Residue replacements in a nanobody modelled against a bacterial thioredoxin-like fold protein

The starting design was a nanobody (VHH) modelled against a helix, the following loop and the adjoining strands of a bacterial thioredoxin-like fold domain-containing protein. All structures were computed, and each change was judged by how a prediction model rated the interface, not by experiment.

Target sequence: MKIELYRTILCPRCLLVSRALQKIVAHSPHLELETIEVATNLMRTRKAGIKTVPTIKIGNDVLTGLILTPRMIHRFIEKHLQDNDSGPT

Starting nanobody: QVQLVETGGGLVQAGGSLRLSCVASGGTFIIKNHGWFRQAPGKERDFVAGIVLPDGRTYYQDSVKGRFTISRDNAKNTVYLQMNSLKPEDTAVYYCKAYLKESPYDPDYTDVWGRGTLVTVSS

The two are predicted to dock like this:
Amino acid sequence: MKIELYRTILCPRCLLVSRALQKIVAHSPHLELETIEVATNLMRTRKAGIKTVPTIKIGNDVLTGLILTPRMIHRFIEKHLQDNDSGPT
Amino acid sequence: QVQLVETGGGLVQAGGSLRLSCVASGGTFIIKNHGWFRQAPGKERDFVAGIVLPDGRTYYQDSVKGRFTISRDNAKNTVYLQMNSLKPEDTAVYYCKAYLKESPYDPDYTDVWGRGTLVTVSS
Repeated sequence: MKIELYRTILCPRCLLVSRALQKIVAHSPHLELETIEVATNLMRTRKAGIKTVPTIKIGNDVLTGLILTPRMIHRFIEKHLQDNDSGPT
Repeated sequence: QVQLVETGGGLVQAGGSLRLSCVASGGTFIIKNHGWFRQAPGKERDFVAGIVLPDGRTYYQDSVKGRFTISRDNAKNTVYLQMNSLKPEDTAVYYCKAYLKESPYDPDYTDVWGRGTLVTVSS
């Protein structure tokens, strides 16, 4: 399952979300993570409809907000794993 | 720059076995997980098996459980996929993937992919 993180490098909230997401992915080898630096990917960011950072995108679904806790991130990922008939393990 | 090189692909008859190898090389890197994906013609790339470091916990796609075994040689930075009881539906390009940092000072882990090795299972 591919996970996209839209962020900018000088964003303190983005760093916290990035660390939490990377910790989850480190323990989940079935997850693929792509980090999109918005400042160098403006066209891709616009085409994806991303207006704020940080934003986590899985397929057509997005998770964004002022505070993205590890619990919120984990639940968002778990929601999309359950949408697949053959989950990991 | 880190490189992953897969070996061991080939043609095998249904019911046969193959062992894939993937060597990670190219500097001082820290691997958090290592594993295998596959892509059949006309399909998206799919997870096959993975191993989490340092504890060595393994993960398998349901369709390969009991037939495939992932293992790792930590000294060689090599991951193996033992594929037994092969079926025609296992035919795919098998990609090695590692989730890693290239240096302890790198702020981000990233996926690094091999070029893939073709496995063909004939009936």

Numbering runs sequentially along each chain and follows no antibody scheme. In the binder, Lys32 and Asn33 of CDR1 and Tyr99 of CDR3 gathered around target Val25 and Ala26, near the end of the helix. Binder Phe37, Phe47, Val52 and Tyr59 lay along the target stretch around Pro29 and His30. From CDR3, Lys97 and Asp111 hydrogen-bonded to the backbone of target Leu31 and Leu33, respectively, while Asp108 formed a salt bridge with target Arg7 and a hydrogen bond with Gln22. Framework Trp113 rested on target Glu32.

Each step altered the parent sequence, meaning the best binder design up to that point, and was compared with it.

(1) Tyr109Asn replaced a CDR3 tyrosine that only grazed target Gln22. The variant was predicted to bind more tightly and became the parent sequence. Asn109 hydrogen-bonded to Gln22 through both backbone and side chain, suggesting that a compact amide suited this polar helix residue better than a bulky ring.

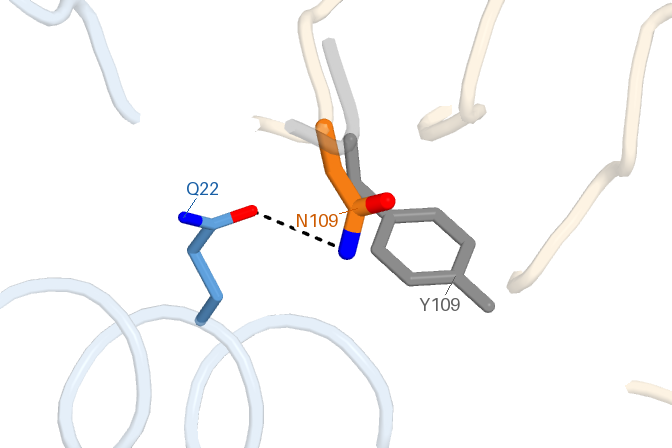
Tyr109Asn beside target Gln22, with the old side chain in gray, the new one in orange and the target in blue. In every panel, a dashed line is a polar contact in that particular model; the text goes by what most predictions agree on, which may be fewer bonds.

(2) Tyr99Arg exchanged the CDR3 ring lying against target Val25 and Ala26 for a long, charged side chain. The replacement was predicted to diminish binding and was dropped. Arg99 still touched Ala26 and hydrogen-bonded to the backbone of Val25, Ser28 and Leu31. Although other contacts also appeared, binder Lys32, Asn33 and Val52 each lost one with the helix, which may have outweighed the gains.

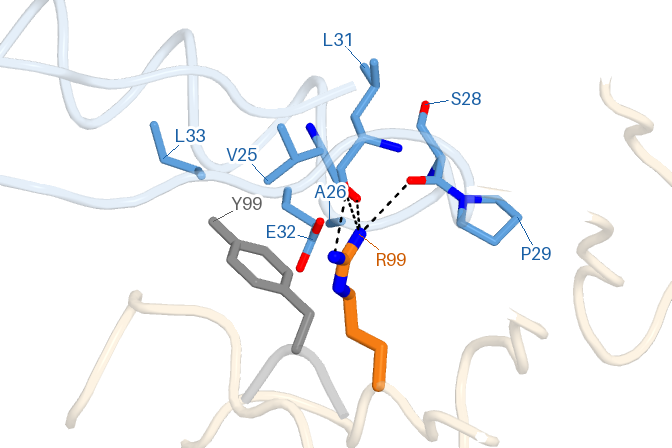
Tyr99Arg among target residues including Val25, Ala26, Ser28 and Leu31.

(3) Gly50Leu added a side chain at a CDR2 position in slight contact with target Pro29. By the model, this design was far less likely to bind, and Gly50 stayed. The nanobody adopted a different pose, with Leu50 just reaching target Ile9, Ala39 and Thr40. The original arrangement probably left no room for leucine beside Pro29.

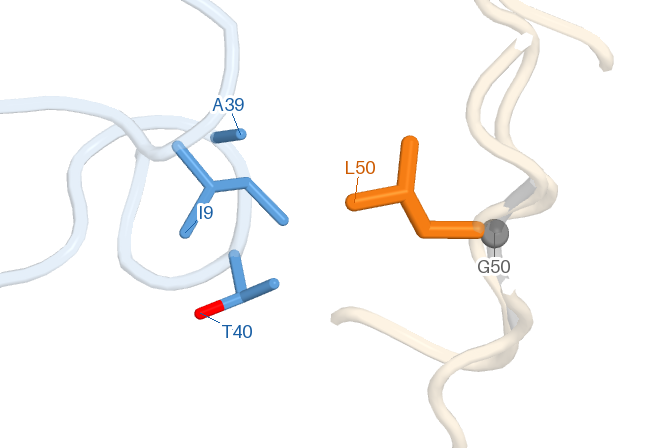
Gly50Leu with target Ile9, Ala39 and Thr40, the old binder superposed on the new pose.

(4) Tyr59Gly removed a CDR2 ring that rested on target Pro29. The change was predicted to be advantageous and was carried forward. Gly59 made no consistent contact with the target, so the contacts did not explain the gain, although the ring appeared dispensable.

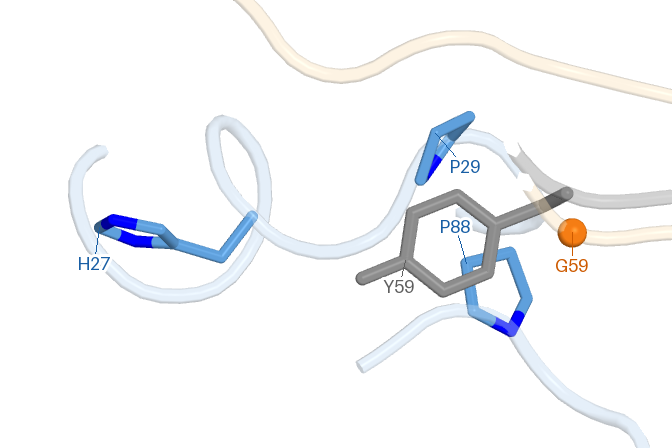
Tyr59Gly with target His27, Pro29 and Pro88.

(5) Pro107Ile + Asp111Asn altered CDR3, where the proline had brushed target Gln22 and the aspartate had bonded to the backbone of Leu33. Together they were predicted to boost binding, and both entered the parent sequence. Ile107 lay against target Ile9 and hydrogen-bonded through its backbone to Gln22. Asn111 kept the Leu33 bond and settled against Glu32. Meanwhile, binder Phe37 lost contact with target His30 and Glu32, and binder Arg45 lost a salt bridge with Glu32. New hydrophobic contact or less negative charge beside Glu32 could have helped, but this step did not separate the two.

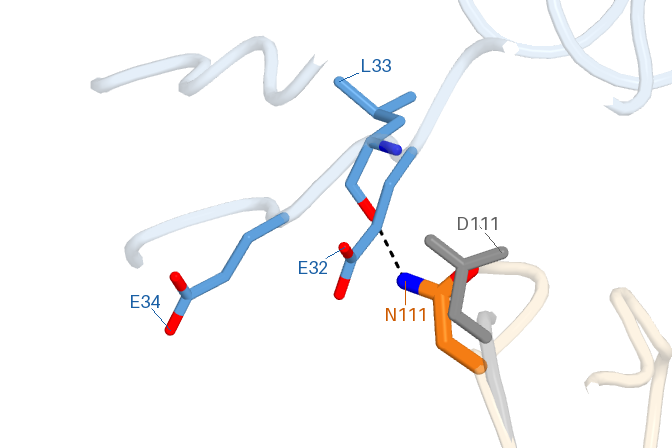
Asp111Asn alongside target Glu32, Leu33 and Glu34.

(6) Asp55Asn neutralized a CDR2 residue that had no stable contact with the target. Predicted binding was essentially unchanged, and the parent sequence was retained. Asn55 also found no partner, although binder Phe47 gained contact with target Pro88. Charge at this position seemed to matter little.

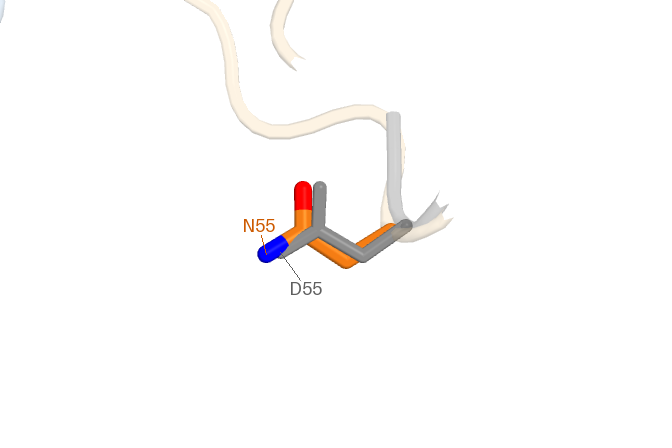
Asp55Asn, with no target residue near enough to be drawn.

(7) Gly59Phe placed a ring at a CDR2 position that now only skimmed target Pro88. The replacement was predicted to be tolerated, without benefit, and was not adopted. Phe59 leaned on target Pro29 as the original tyrosine had, which suggested that this contact brought little net gain.

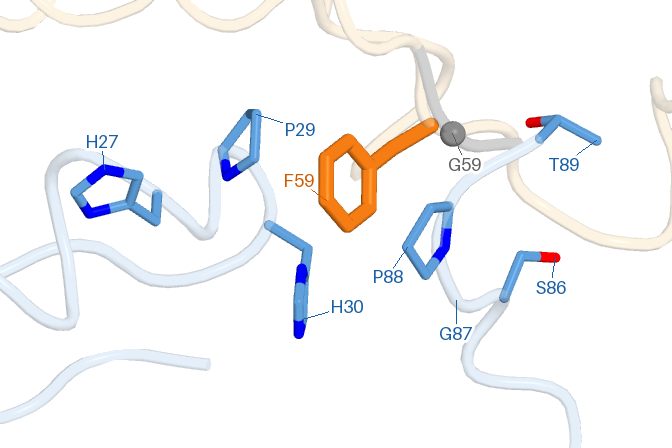
Gly59Phe with target residues including His27, Pro29, His30 and Pro88.

(8) Val52Asn + Tyr99Val changed the CDR2 valine touching target His27 and Pro29 and the CDR3 tyrosine covering Val25 and Ala26. The pair was far inferior by the score and was discarded. Asn52 retained only His27, and Val99 had no lasting target contact. Binder Asp108 and Asn109 gained hydrogen bonds to target Gln22, while Ile107 lost its own. Reduced nonpolar contact around the helix end was a plausible cause, though neither replacement was tested alone.

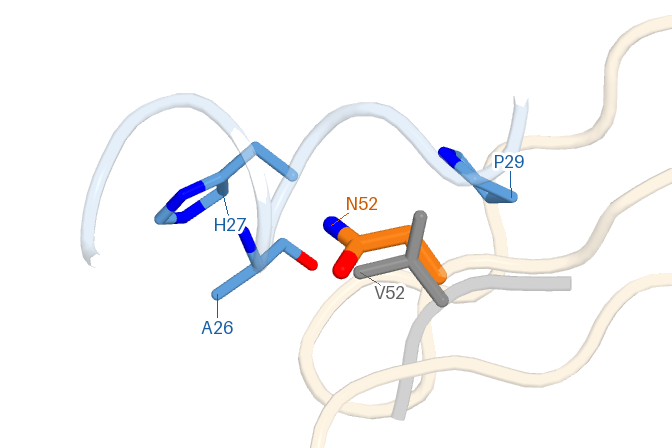
Val52Asn near target Ala26, His27 and Pro29.

(9) Arg57Thr shortened a CDR2 side chain that was hydrogen-bonded to the backbone of target His27. The model rated the variant about as likely to bind as the parent sequence, which stood. Thr57 made no regular target contact, and binder Lys97 lost its bond to target Leu31. A new hydrogen bond from binder Asp108 to target Gln22 may have partly compensated.

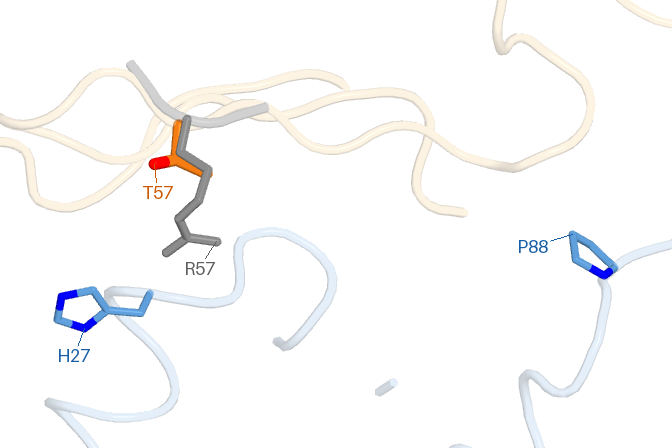
Arg57Thr with target His27 and Pro88.

(10) Lys32Gly removed the CDR1 side chain that lay against target Ala26. This was predicted to be severely damaging, and Lys32 was kept. The model could no longer place the nanobody reliably, so no new contacts could be assigned. The lysine's aliphatic stem may have covered Ala26, or glycine may have made CDR1 too flexible.

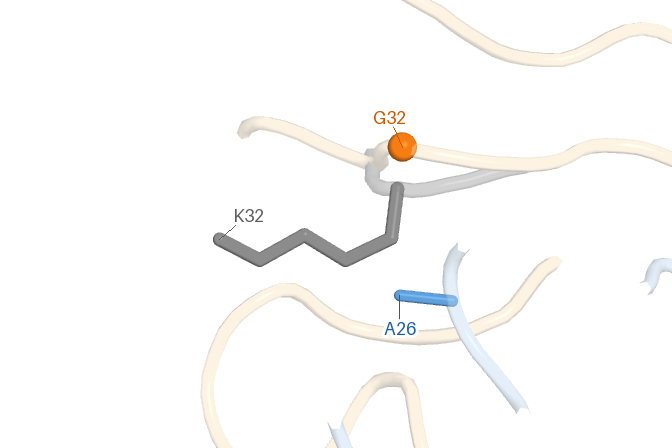
Lys32Gly beside target Ala26, with the variant overlaid on the earlier design's pose.

(11) Asn33Phe + Asn109Tyr put rings in place of two amides. Asn33 had bonded to the backbone of target Val25 and Ala26 and touched Pro29, while Asn109 had engaged Gln22. The design was much less likely to bind, by the model, and was set aside. No dependable pose emerged. Because the starting design had docked with Tyr109, the likelier culprit was Phe33, whose side chain cannot hydrogen-bond to the helix end, but its effect was not isolated.

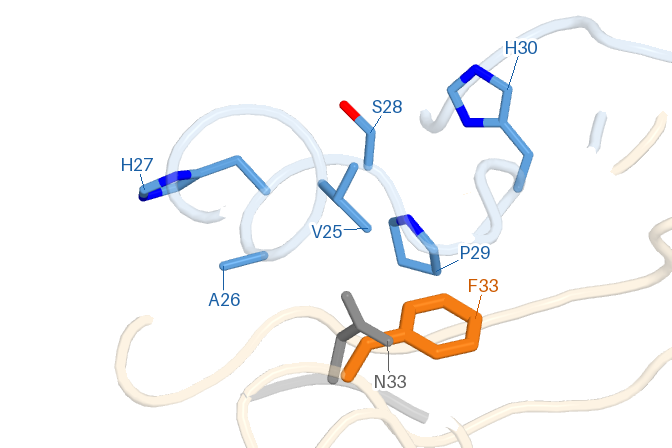
Asn33Phe overlaid on the earlier design's pose, with target Val25 through His30.

(12) Gly59Tyr restored the original CDR2 residue where glycine lay at the fringe of target Pro88. The result was level with the parent sequence by the score, so Gly59 remained. Tyr59 contacted target Pro29 and hydrogen-bonded to the backbone of His27. Glycine's advantage in step 4 thus seemed to depend on the surrounding sequence, which had since changed in CDR3.

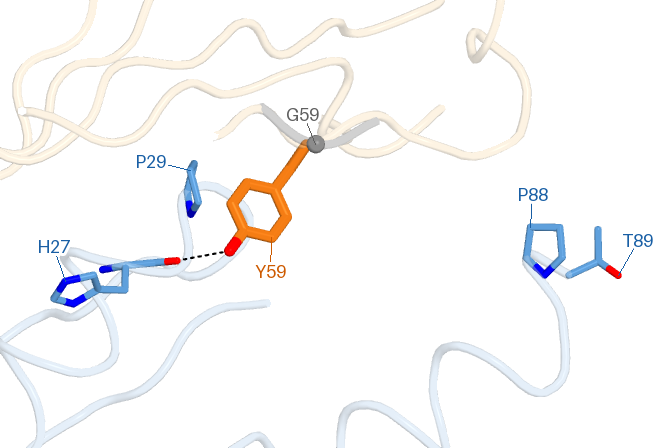
Gly59Tyr with target His27, Pro29, Pro88 and Thr89.

(13) Asn109Gln lengthened the CDR3 amide that sat against target Gln22 and bonded to it through the binder backbone. The variant was predicted to bind more weakly and was not kept. Gln109 preserved those interactions, but binder Ile107 lost contact with target Ile9. The extra methylene may have nudged the loop, consistent with a preference for a compact residue here.

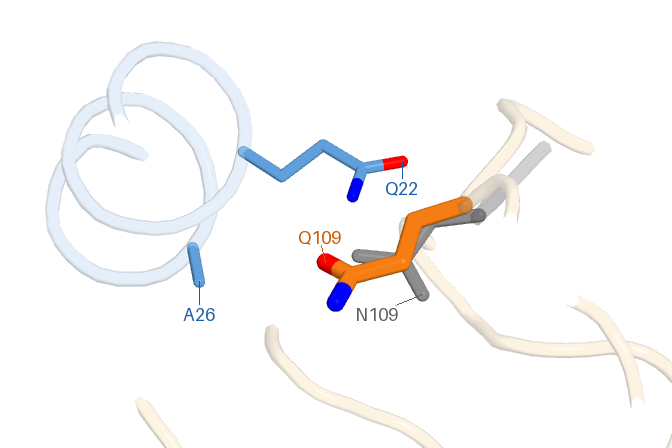
Asn109Gln next to target Gln22 and Ala26.

(14) Ile107Thr introduced a smaller, polar residue where isoleucine touched target Ile9 and made a backbone hydrogen bond to Gln22. Binding was predicted to diminish, and Ile107 stayed. Thr107 lost both interactions and only grazed Gln22, although binder Asp108 gained a hydrogen bond to that residue. As in step 13, the result suggested that hydrophobic contact with Ile9 mattered.

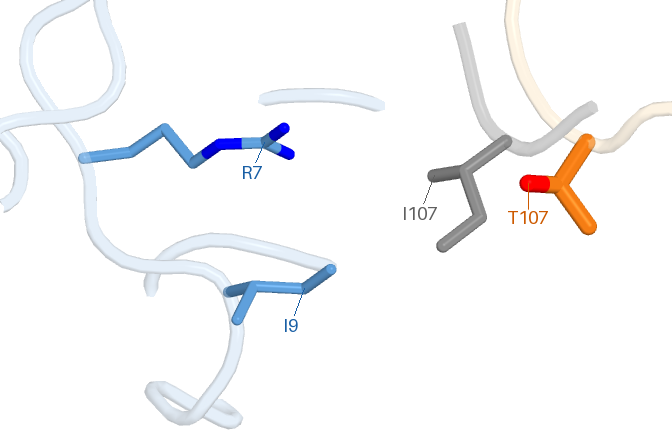
Ile107Thr near target Arg7 and Ile9.

(15) Thr58Leu + Asn111Asp changed a CDR2 threonine in marginal contact with target Pro88 and the CDR3 asparagine that met Glu32 and the Leu33 backbone. The combination was predicted to be highly damaging and was rejected. Its pose was too uncertain to interpret. Restoring negative charge beside Glu32 may have contributed, but earlier designs had docked with Asp111, so Leu58 or the pairing could also have been responsible.

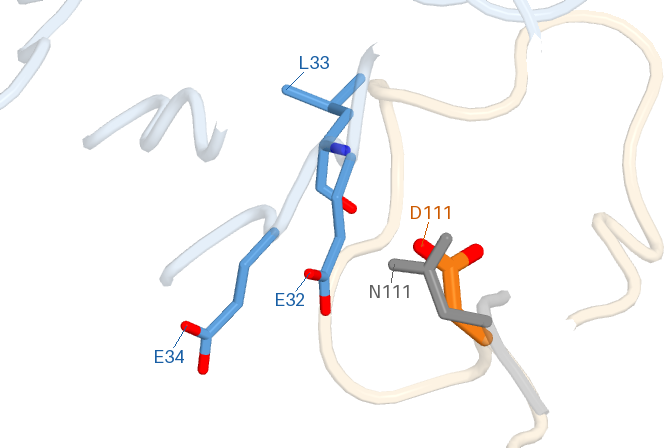
Asn111Asp with target Glu32, Leu33 and Glu34, the variant placed on the earlier design's pose.

(16) Lys97Ser shortened the CDR3 side chain that hydrogen-bonded to the backbone of target Leu31. By the model, binding became far less likely, and the parent sequence stood. No convincing placement was found. Serine was probably too short to reach the strand, yet the same bond had vanished without a predicted penalty in step 9, so the lysine's charge or its support of CDR3 may also have mattered.

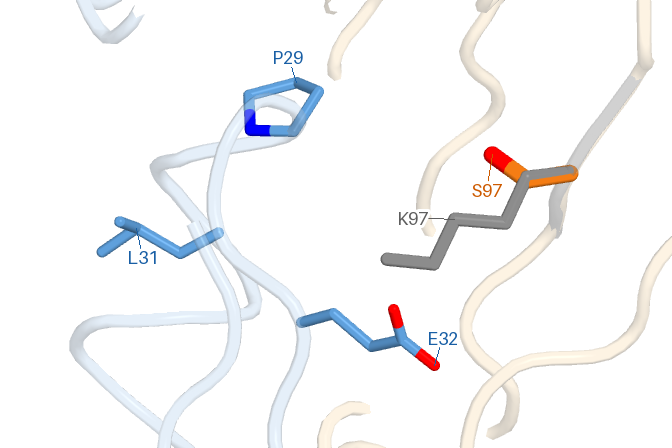
Lys97Ser superposed on the earlier design's pose, with target Pro29, Leu31 and Glu32.

(17) Tyr99Phe removed the hydroxyl from the CDR3 ring resting on target Val25 and Ala26. The variant was inferior by the score, and tyrosine was retained. Phe99 kept both contacts and added target Leu33. Binder Lys97, Asp108 and Asn109 gained hydrogen bonds, while Ile107 lost its bond to target Gln22. These contacts did not readily explain the decline, though the hydroxyl may have helped position CDR3.

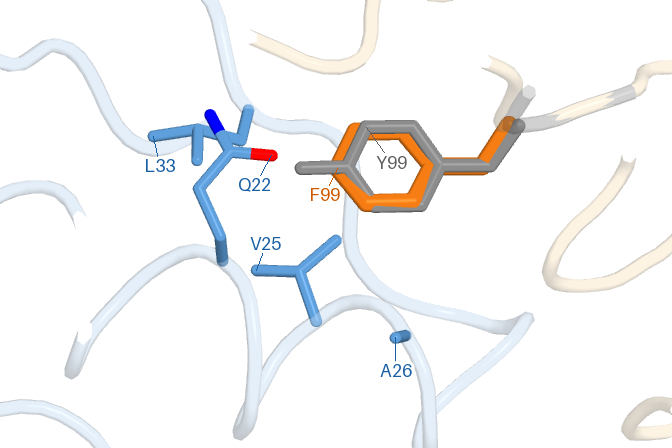
Tyr99Phe among target Gln22, Val25, Ala26 and Leu33.

(18) Asn33Tyr + Asp108Gly replaced the CDR1 amide bonded to the backbone of target Val25 and Ala26 and the CDR3 aspartate paired with Arg7. The pair was predicted to diminish binding sharply and was not carried forward. The model gave no trustworthy pose. Crowding at the helix end, loss of the salt bridge or a looser CDR3 were all possible causes, and could not be distinguished.

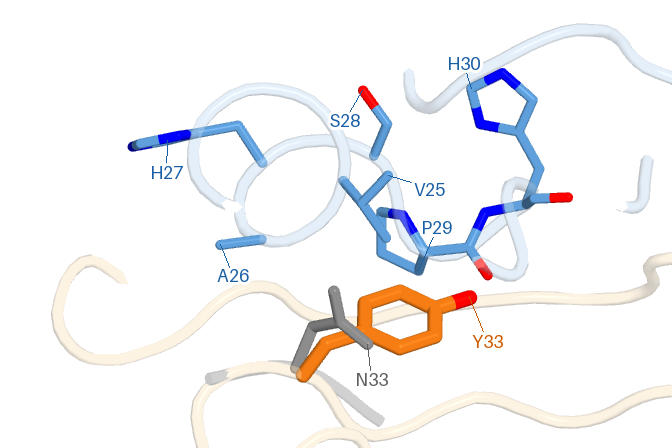
Asn33Tyr set on the earlier design's pose, with target Val25 through His30.

The best design overall was the parent sequence reached in step 5, carrying Tyr59Gly + Pro107Ile + Tyr109Asn + Asp111Asn. It was far superior to the starting design by the score, and its interface was predicted with confidence.

Final nanobody: QVQLVETGGGLVQAGGSLRLSCVASGGTFIIKNHGWFRQAPGKERDFVAGIVLPDGRTGYQDSVKGRFTISRDNAKNTVYLQMNSLKPEDTAVYYCKAYLKESPYDIDNTNVWGRGTLVTVSS

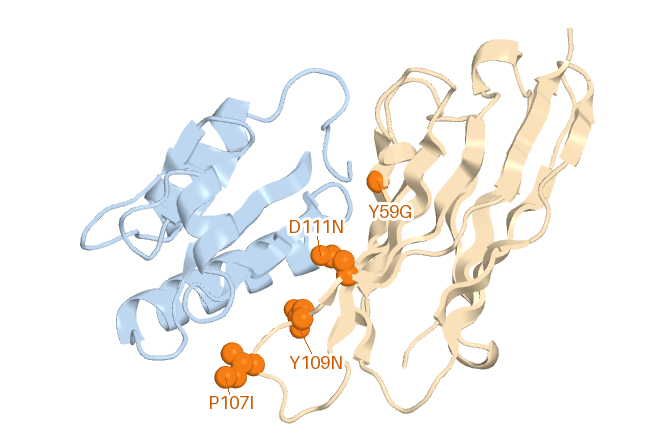
The final complex, with the target in pale blue, the binder in pale orange and side chains that differ from the start as orange spheres.

The predictions favored a binder that enclosed the end of the target helix and bonded to the neighboring strand. At the helix end, this meant binder Lys32 against target Ala26, a small amide at binder position 33 for the Val25 and Ala26 backbone, tyrosine at 99 over the same residues, and nonpolar Val52 against target His27 and Pro29. Along the strand, it meant a long, basic Lys97 near target Leu31, with neutral Asn111 and Trp113 beside target Glu32. The rest of CDR3 did best with hydrophobic Ile107 on target Ile9, acidic Asp108 facing Arg7 and compact Asn109 at Gln22. Evidence for binder positions 33, 52, 108 and 111 came only from paired replacements, and Trp113 was never varied.

Binder positions 55, 57 and 59 were predicted to tolerate the replacements tried. The model disfavored bulk at 50 and probably at 33, truncation at 32 or 97, arginine or phenylalanine at 99, a small polar residue at 107, and larger side chains at 109. Added hydrogen bonds alone were a poor guide to predicted binding, particularly when existing contacts were lost in exchange.